# Designing a minibinder for a Bacteroidota sensor of ECF-type sigma factor

How does a small protein grip a surface that is both greasy and highly charged? Our target, a sensor of ECF-type sigma factor from unclassified Bacteroidota, offers helices where phenylalanine, leucine and methionine lie among arginine, lysine and glutamate. A binder must cover hydrocarbon without burying unpaired charges.

The target sequence: MKNSLLILFILLIASHEINAQPGKPTRERIESMKIGFLTERLNLNPEEAKVFWPVYNQFQNELNDVRKNRKENMRDAAENFDDMSDSDAEKFVDEELVFRQKELDIQKKYHPQLKKVLPAKKVARLYRAEEDFKRKLLEMIRERRDGMQQGPPMRKKP

The starting 65-residue minibinder: MTIKELEEKGEKYSGKRGFLLYMLITDFRSDMSDEDYKDSLETALSMNEKEAKKEINIFLEVEAI

In silico complex, binder last:
């Protein structure tokens, strides 16, 4: 770890948080990091931020419902893999396609609303920045593993 | 080993490692270069169940963001 004194300082500040772990960011902390990352990448001024975040947060709330269901479905498949019949595997693959379609439908629903609150170049930058954030987060988590025998990322290419 | 040989070996695995290899072979293959894919298969084949469980959990958390 390159800045262990800074990490210790952050830990002291967060010592009163419930369930916070130093090397393992909580979902709340990850979401805070994402807000900072997007603010910087979009170069949001105060007027843009005021109208952008309500639309973006509503967009993310709808995505979160789909992503939670997909996560549960994938976790169940992982837990029951040895007992999966060919029919079970077919249903799992079919559901993965349904989740992908639902995310796209939600993105299409919010795309015109985002264009009303940001210039089109910043909307395009937003979609790229969301993908960049996931890659950065994965790199940060894997960097904190002292990765003996820890697997390669199961990743999509940028 | 060749990619085909690694895939054939991976299809015989069970548990969390079996699931990880299943996802690599069936879903993630198209998103990777041959070099990255081969390295991913080799790494997954070297994992124990605890390591594979950790990798699956990391993937699920990142995909939910």
């Amino acid at each position: 770890m390159k800045n262990s004194l800074l990490i210790l300082f952050i830990l002291l500040i967060a010592s009163h948080e419930i369930n916070a772990q130093p090397g393992k960011p909580t979902r709340e902390r990850i979401e805070s990091m994402k807000i900072g990352f997007l603010t910087e990448r979009l170069n949001l001024n105060p007027e843009e931020a005021k109208v952008f975040w309500p639309v973006y947060n509503q967009f993310q709330n709808e995505l979160n419902d789909v992503r939670k269901n997909r996560k549960e479905n994938m976790r169940d498949a992982a837990e029951n893999f040895d007992d999966m019949s060919d029919s079970d595997a077919e249903k799992f693959v079919d559901e993965e396609l349904v989740f992908r379609q639902k995310e796209l439908d939600i993105q299409k629903k919010y795309h015109p609303q985002l264009k009303k609150v940001l210039p089109a170049k910043k909307v395009a930058r937003l979609y790229r920045a969301e993908e960049d954030f996931k890659r950065k987060l994965l790199e940060m988590i894997r960097e904190r593993r002292d990765g003996m025998q820890q697997g390669p990322p199961m990743r999509k290419k940028p | 080993m060749t990619i085909k040989e690694l895939e054939e070996k991976g299809e015989k695995y069970s548990g969390k490692r079996g699931f990880l290899l299943y996802m690599l072979i069936t879903d993630f293959r198209s998103d990777m270069s041959d070099e990255d894919y081969k390295d991913s298969l080799e790494t997954a084949l070297s994992m124990n169940e605890k390591e594979a469980k950790k990798e699956i959990n990391i993937f699920l958390e990142v995909e939910a963001i």

All structures and rankings here come from computed predictions of the interface, not from measurement. Each round mutates the incumbent, the best binder so far, and its mutations carry forward only if the variant ranks better.

1. We begin with F19L, L24N and M47I. Phe19, in binder helix 2, rests against target Ala77, Ala78, Phe81 and Phe92; the other two have no steady partner. The variant ranks far worse and cannot be placed reliably. Losing the aromatic ring is a plausible cause, though not an isolated one.

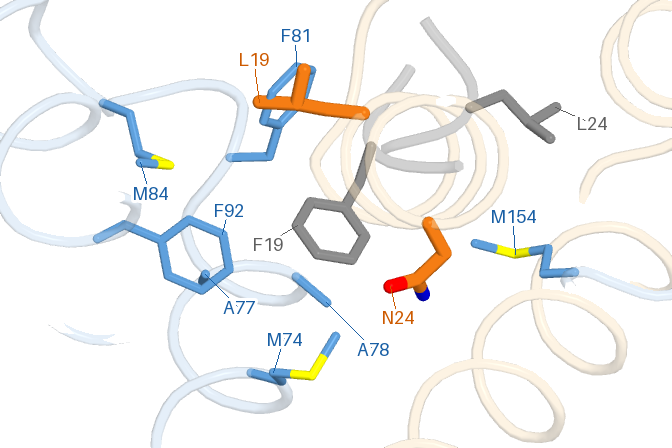
F19L and L24N, overlaid on the earlier pose near target Phe81 and Phe92, with old side chains gray, new ones orange and target residues blue. Here and below, any dashes link polar atoms that lie close in one sampled model; the text follows the consensus of the predictions, so the two can differ.

2. Next come M23Q, M32Q and I56F. Binder Met23 contacts target Phe92, Ile56 grazes target Ala78, and Met32 has no lasting contact. This is a poorer predicted binder, with an uncertain pose. Polar glutamine may suit the target's phenylalanine less than methionine does.

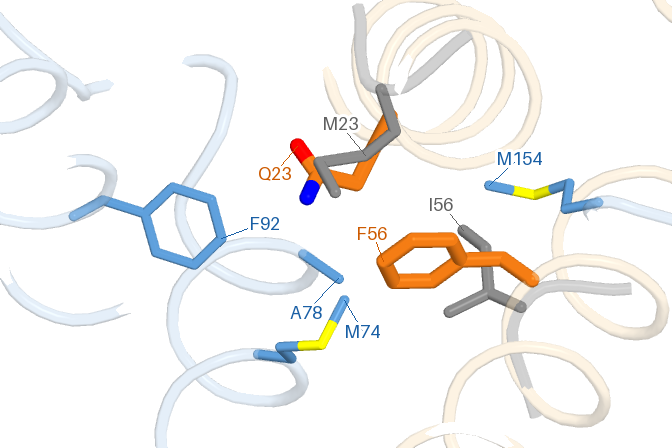
M23Q and I56F, overlaid on the earlier pose near target Ala78 and Phe92.

3. Now take A44G, I58K and F59L. In binder helix 4, Ile58 meets target Ile141 and Phe59 meets target Met74; Ala44 has no steady partner. By the model, binding is far less likely, and no dependable pose emerges. Lysine may disrupt a nonpolar contact, or glycine may loosen helix 3.

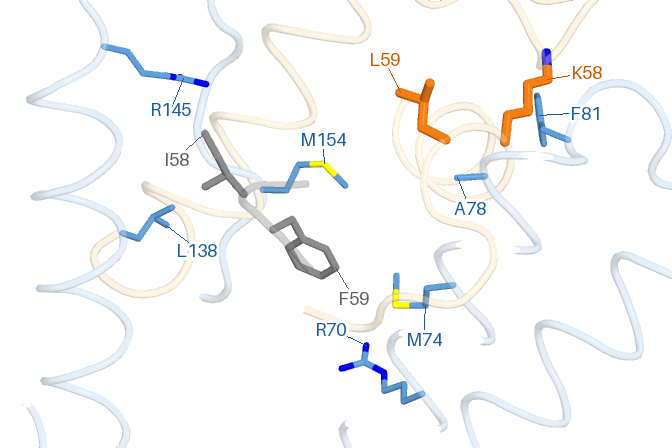
F59L and I58K, overlaid on the earlier pose near target Met74 and Leu138.

4. Consider Y13A, K16Y and I65V. Binder Tyr13 brushes target Phe81, Lys16 pairs with target Glu79, and terminal Ile65 nestles against target Ile30 and Phe133. The variant ranks better and becomes the incumbent. In a shifted pose, Tyr16 lies across target Ala78 and Glu79, while Val65 preserves the terminal contacts. The ring's broad surface may outweigh the lost salt bridge.

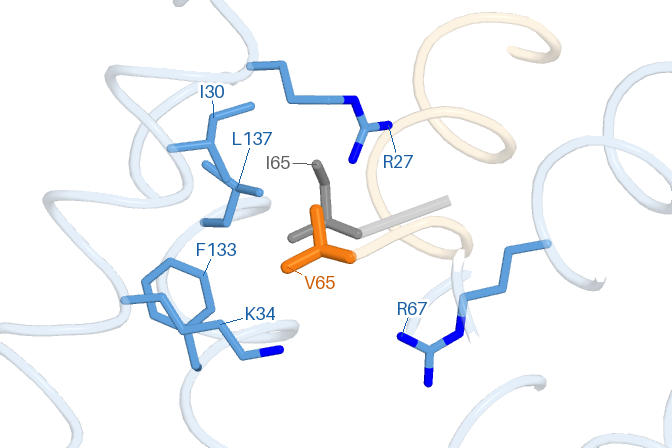
I65V beside target Ile30, Lys34, Arg67 and Phe133.

5. The new incumbent receives S40A, E55L and E61M. Its Ser40 skims target Ile10, Ile13 and Ala14, Glu55 leans on target Leu12, and Glu61 pairs with target Lys71. The set is predicted to diminish binding greatly. The binder shifts, bringing Leu55 to target Leu11 and Met61 to target Thr26. Losing the salt bridge may contribute.

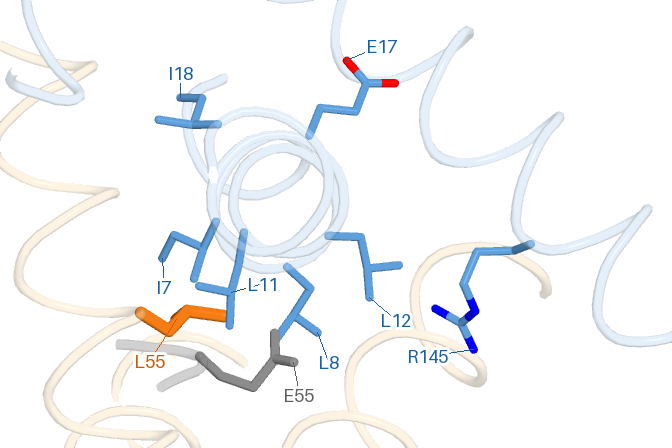
E55L near target Leu11 and Leu12.

6. What about E42Y, E55R and A64Y? Binder Glu42 has no steady partner, Glu55 contacts target Leu12, and Ala64 grazes target Arg27, Asn64 and Arg67. The ranking is essentially unchanged, so the incumbent stays. Arg55 hydrogen-bonds to target Leu12's backbone, and Tyr64 lies along target Arg67, Arg70 and Lys71. Loss of binder Glu61's salt bridge may offset these gains.

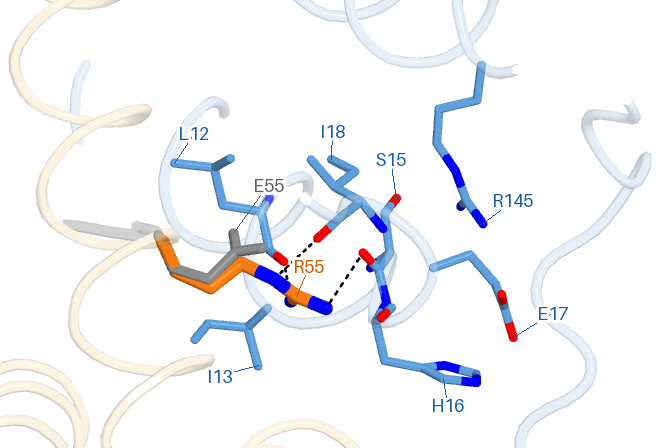
E55R near target Leu12 and Glu17.

7. We turn to A13Q, Y16K and F28L. Binder Ala13 brushes target Phe81, Tyr16 covers target Ala78 and Glu79, and Phe28 meets target Leu6, Phe9 and Ile10. The result ranks worse. Lys16 regains its salt bridge, and Leu28 moves to target Ser4 and Ile7 as the pose shifts. Either lost ring could explain the decline.

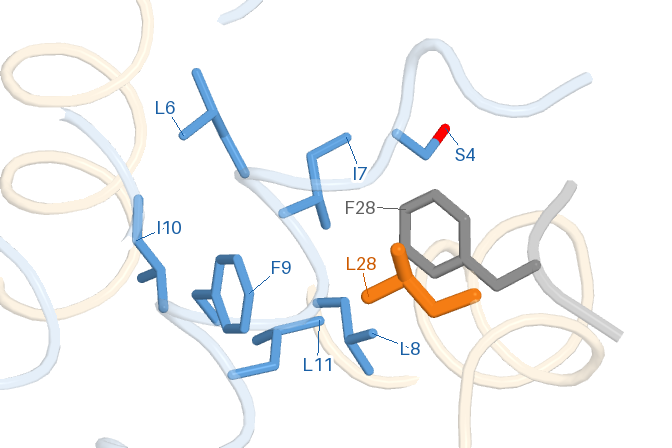
F28L among target Ser4, Leu6, Ile7 and Phe9.

8. This round combines A13Y, D31S and T43F. Binder Ala13 grazes target Phe81, Asp31 skims the target's amino terminus, and Thr43, in helix 3, contacts target Ile13 and Met154. The model finds binding less likely. Phe43 reaches target Phe9 and Ile13, but binder Phe59 leaves target Met74, perhaps because added bulk disturbs the fit.

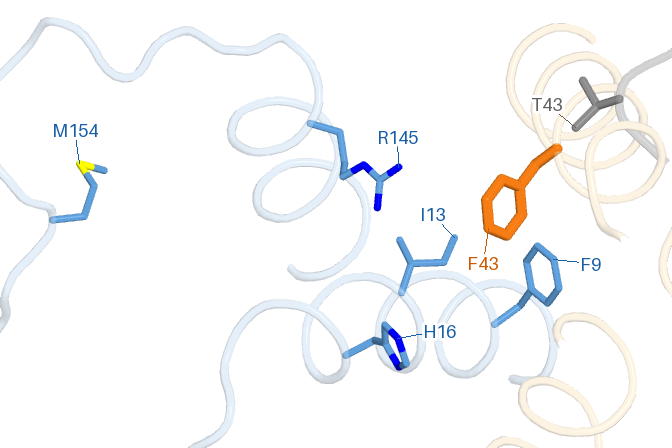
T43F near target Phe9, Ile13 and Met154.

9. D31Q and E55I alter the aspartate near the target's amino terminus and the glutamate against target Leu12. Together they make a poorer predicted binder. Ile55 settles on target Leu11, and binder Met23 loses target Phe92. Leucine at 55 accompanied a similar shift, so these aliphatic residues may encourage a less favorable pose.

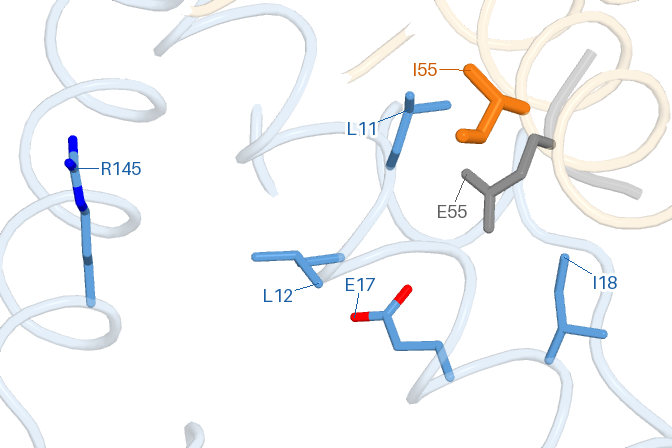
E55I near target Leu11 and Leu12.

10. Here we have S40I, T43F and I58E. Binder Ser40 and Thr43 sit by target Ile13, while Ile58 now only brushes target Leu138 and Ile141. The variant ranks far worse, leaving no trustworthy pose to interpret. As in round 3, charge at 58 may be unwelcome beside hydrocarbon.

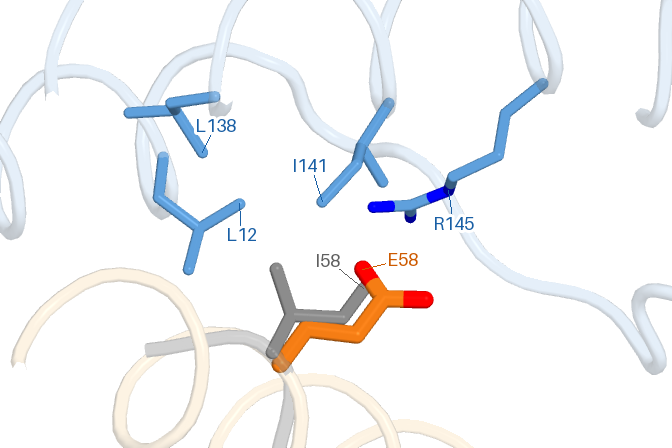
I58E, overlaid on the earlier pose near target Leu138 and Ile141.

11. E55W and E63I replace two helix 4 glutamates, one against target Leu12, the other paired with target Arg70. They are predicted to boost binding, giving a new incumbent. Trp55 meets target Ile141 and Arg145, and Ile63 meets target Arg70 and Met74. In the shifted pose, binder Asp27 pairs with target Arg70, and Phe28 reaches target Lys134 and Leu138. The broad indole may favor this seating.

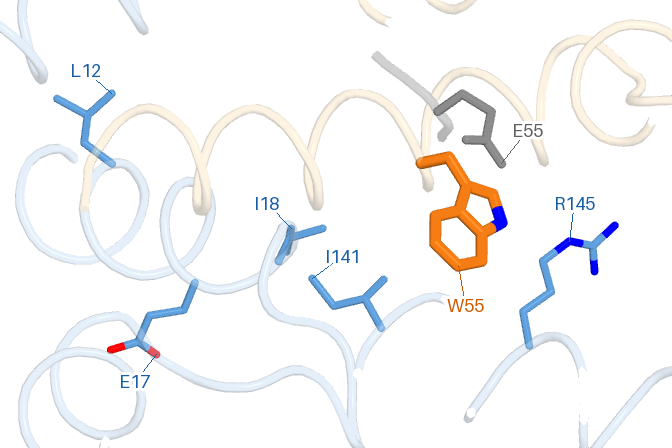
E55W with target Leu12, Ile141 and Arg145.

12. Now come K54R, F59L and I63E. Binder Lys54 lacks a steady partner, Phe59 rests on target Leu138, and Ile63 contacts target Arg70 and Met74. This better predicted binder takes over. Glu63 recovers its salt bridge to target Arg70, while Arg54 and Leu59 only graze target Glu17 and Leu138, respectively. The restored pair may help, which would point to tryptophan as the previous round's useful mutation.

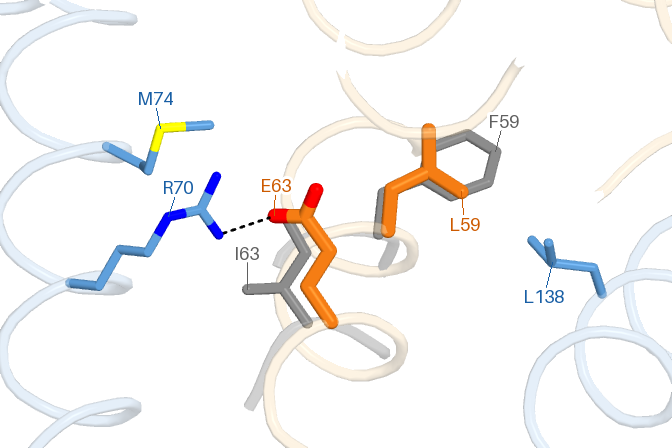
I63E and F59L near target Arg70, Met74 and Leu138.

13. Y16A and F19S change helix 2, where Tyr16 covers target Ala78 and Glu79, and Phe19 sits among target Met74, Ala77, Ala78, Phe81 and Phe92. Binding becomes far less likely, by the model. Ala16 holds no steady contact, while Ser19 hydrogen-bonds to target Ala78's backbone and retains some packing. That probably cannot replace the buried rings.

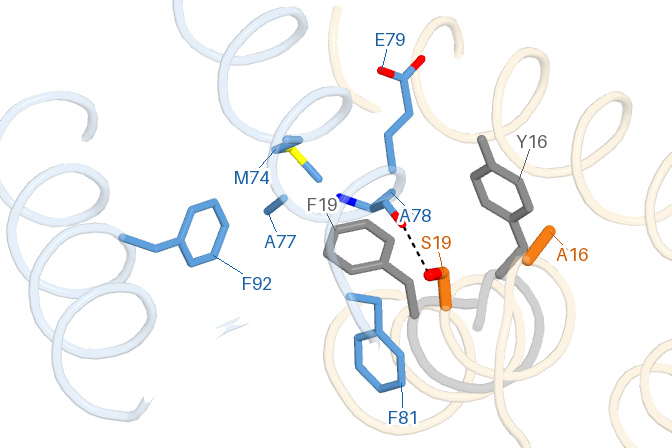
F19S and Y16A facing target Ala78, Glu79, Phe81 and Phe92.

14. Next are S14H, D36Y and A64Q. Binder Ser14 brushes target Asp82, Asp36 pairs with target Arg142, and Ala64 skims target Arg27, Asn64 and Arg67. Predicted binding stays about level, and the incumbent remains. His14 contacts target Asp82, Tyr36 lies against target Leu138 and Arg142, and Gln64 hydrogen-bonds to target Asn64. Helix 3 loses polar links to target Arg142, possibly cancelling those gains.

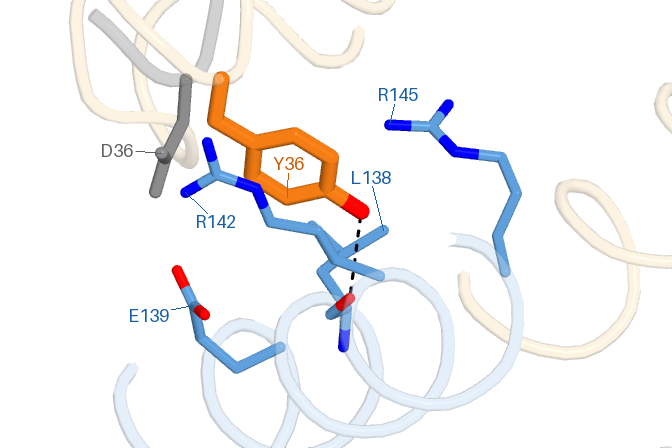
D36Y beside target Leu138 and Arg142.

15. Take A13S, S40T and V65D. Binder Ala13 grazes target Phe81, and Ser40 hydrogen-bonds to target Arg142. Val65 tucks against target Ile30 and Phe133, its backbone bonded to target Lys34 and Arg67. This variant ranks far worse. Ser13 and Thr40 keep the old contacts, but Asp65 turns to target Lys134 as the pose shifts. Its charge probably suits the nonpolar site poorly.

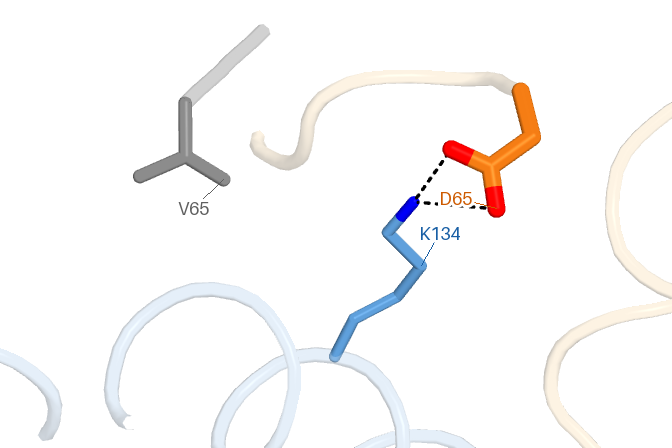
V65D near target Lys134, with the old binder overlaid on the new pose.

16. F19Y and V62W alter the binder ring beside target Phe81 and Phe92 and the valine against target Leu137 and Leu138. The result is a much poorer predicted binder. Trp62 finds a broad patch including target Ile30, Phe133 and Met140, but the pose shifts and Tyr19 loses target Met74 and Phe92. Either the bulk or the new hydroxyl may unseat helix 2.

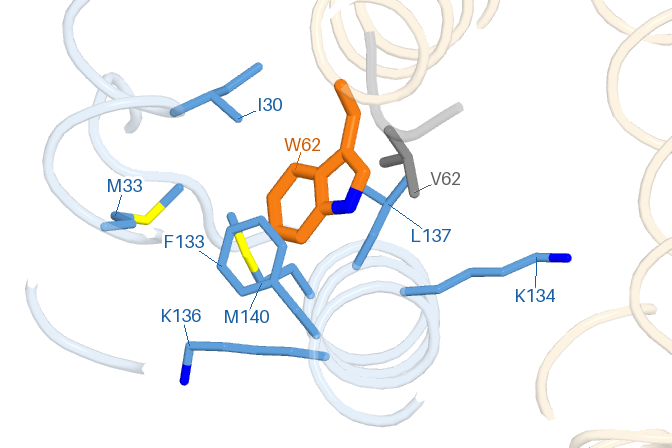
V62W among target Ile30, Phe133, Leu137 and Met140.

17. Consider G18M, S30Q and V65N. Binder Gly18 and Ser30 lightly touch target Phe81 and Arg135, respectively, and Val65 sits against target Ile30 and Phe133. The mutations are predicted to diminish binding sharply, and the pose is unresolved. A polar residue at 65 or crowding at 18 could be responsible.

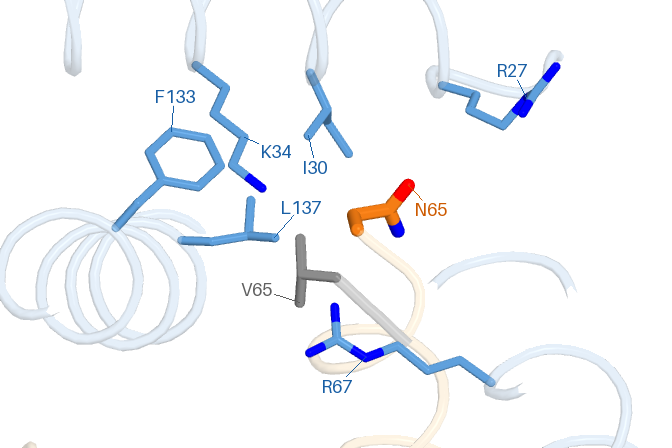
V65N with target Ile30, Lys34, Arg67 and Phe133.

The best design is the incumbent from round 12, carrying Y13A, K16Y, K54R, E55W, F59L and I65V. It ranks far better than the start, and its interface is confidently predicted.

Its sequence: MTIKELEEKGEKASGYRGFLLYMLITDFRSDMSDEDYKDSLETALSMNEKEAKRWINILLEVEAV

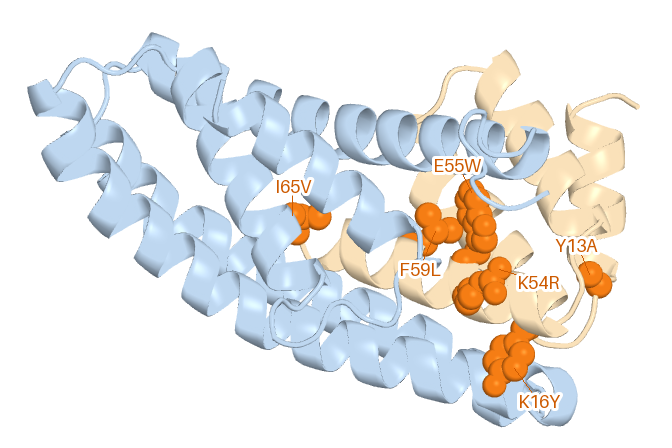
The final complex, with the target pale blue, the binder pale orange and side chains differing from the start as orange spheres.

So what does this target want? Since mutations always come in groups here, individual preferences are inferences. In binder helix 2, the predictions favor aromatic rings: Tyr16 over target Ala78 and Glu79, and Phe19 against target Phe81 and Phe92. From helix 4 to the terminus, they favor tryptophan at 55 against target Arg145, with modest nonpolar side chains at 58, 62 and 65 for target Ile141, Leu137 and Phe133, respectively.

Around that core, the favored design answers positive charges with acids: binder Glu61 meets target Lys71, Asp27 and Glu63 meet target Arg70, and Asp36 and Asp39 meet target Arg142. The predictions discourage small residues at 16 and 19, charge at 58, polarity at 65, and enlarging 19 and 62 together. Extra local contact seems worthwhile only when the binder as a whole stays well seated.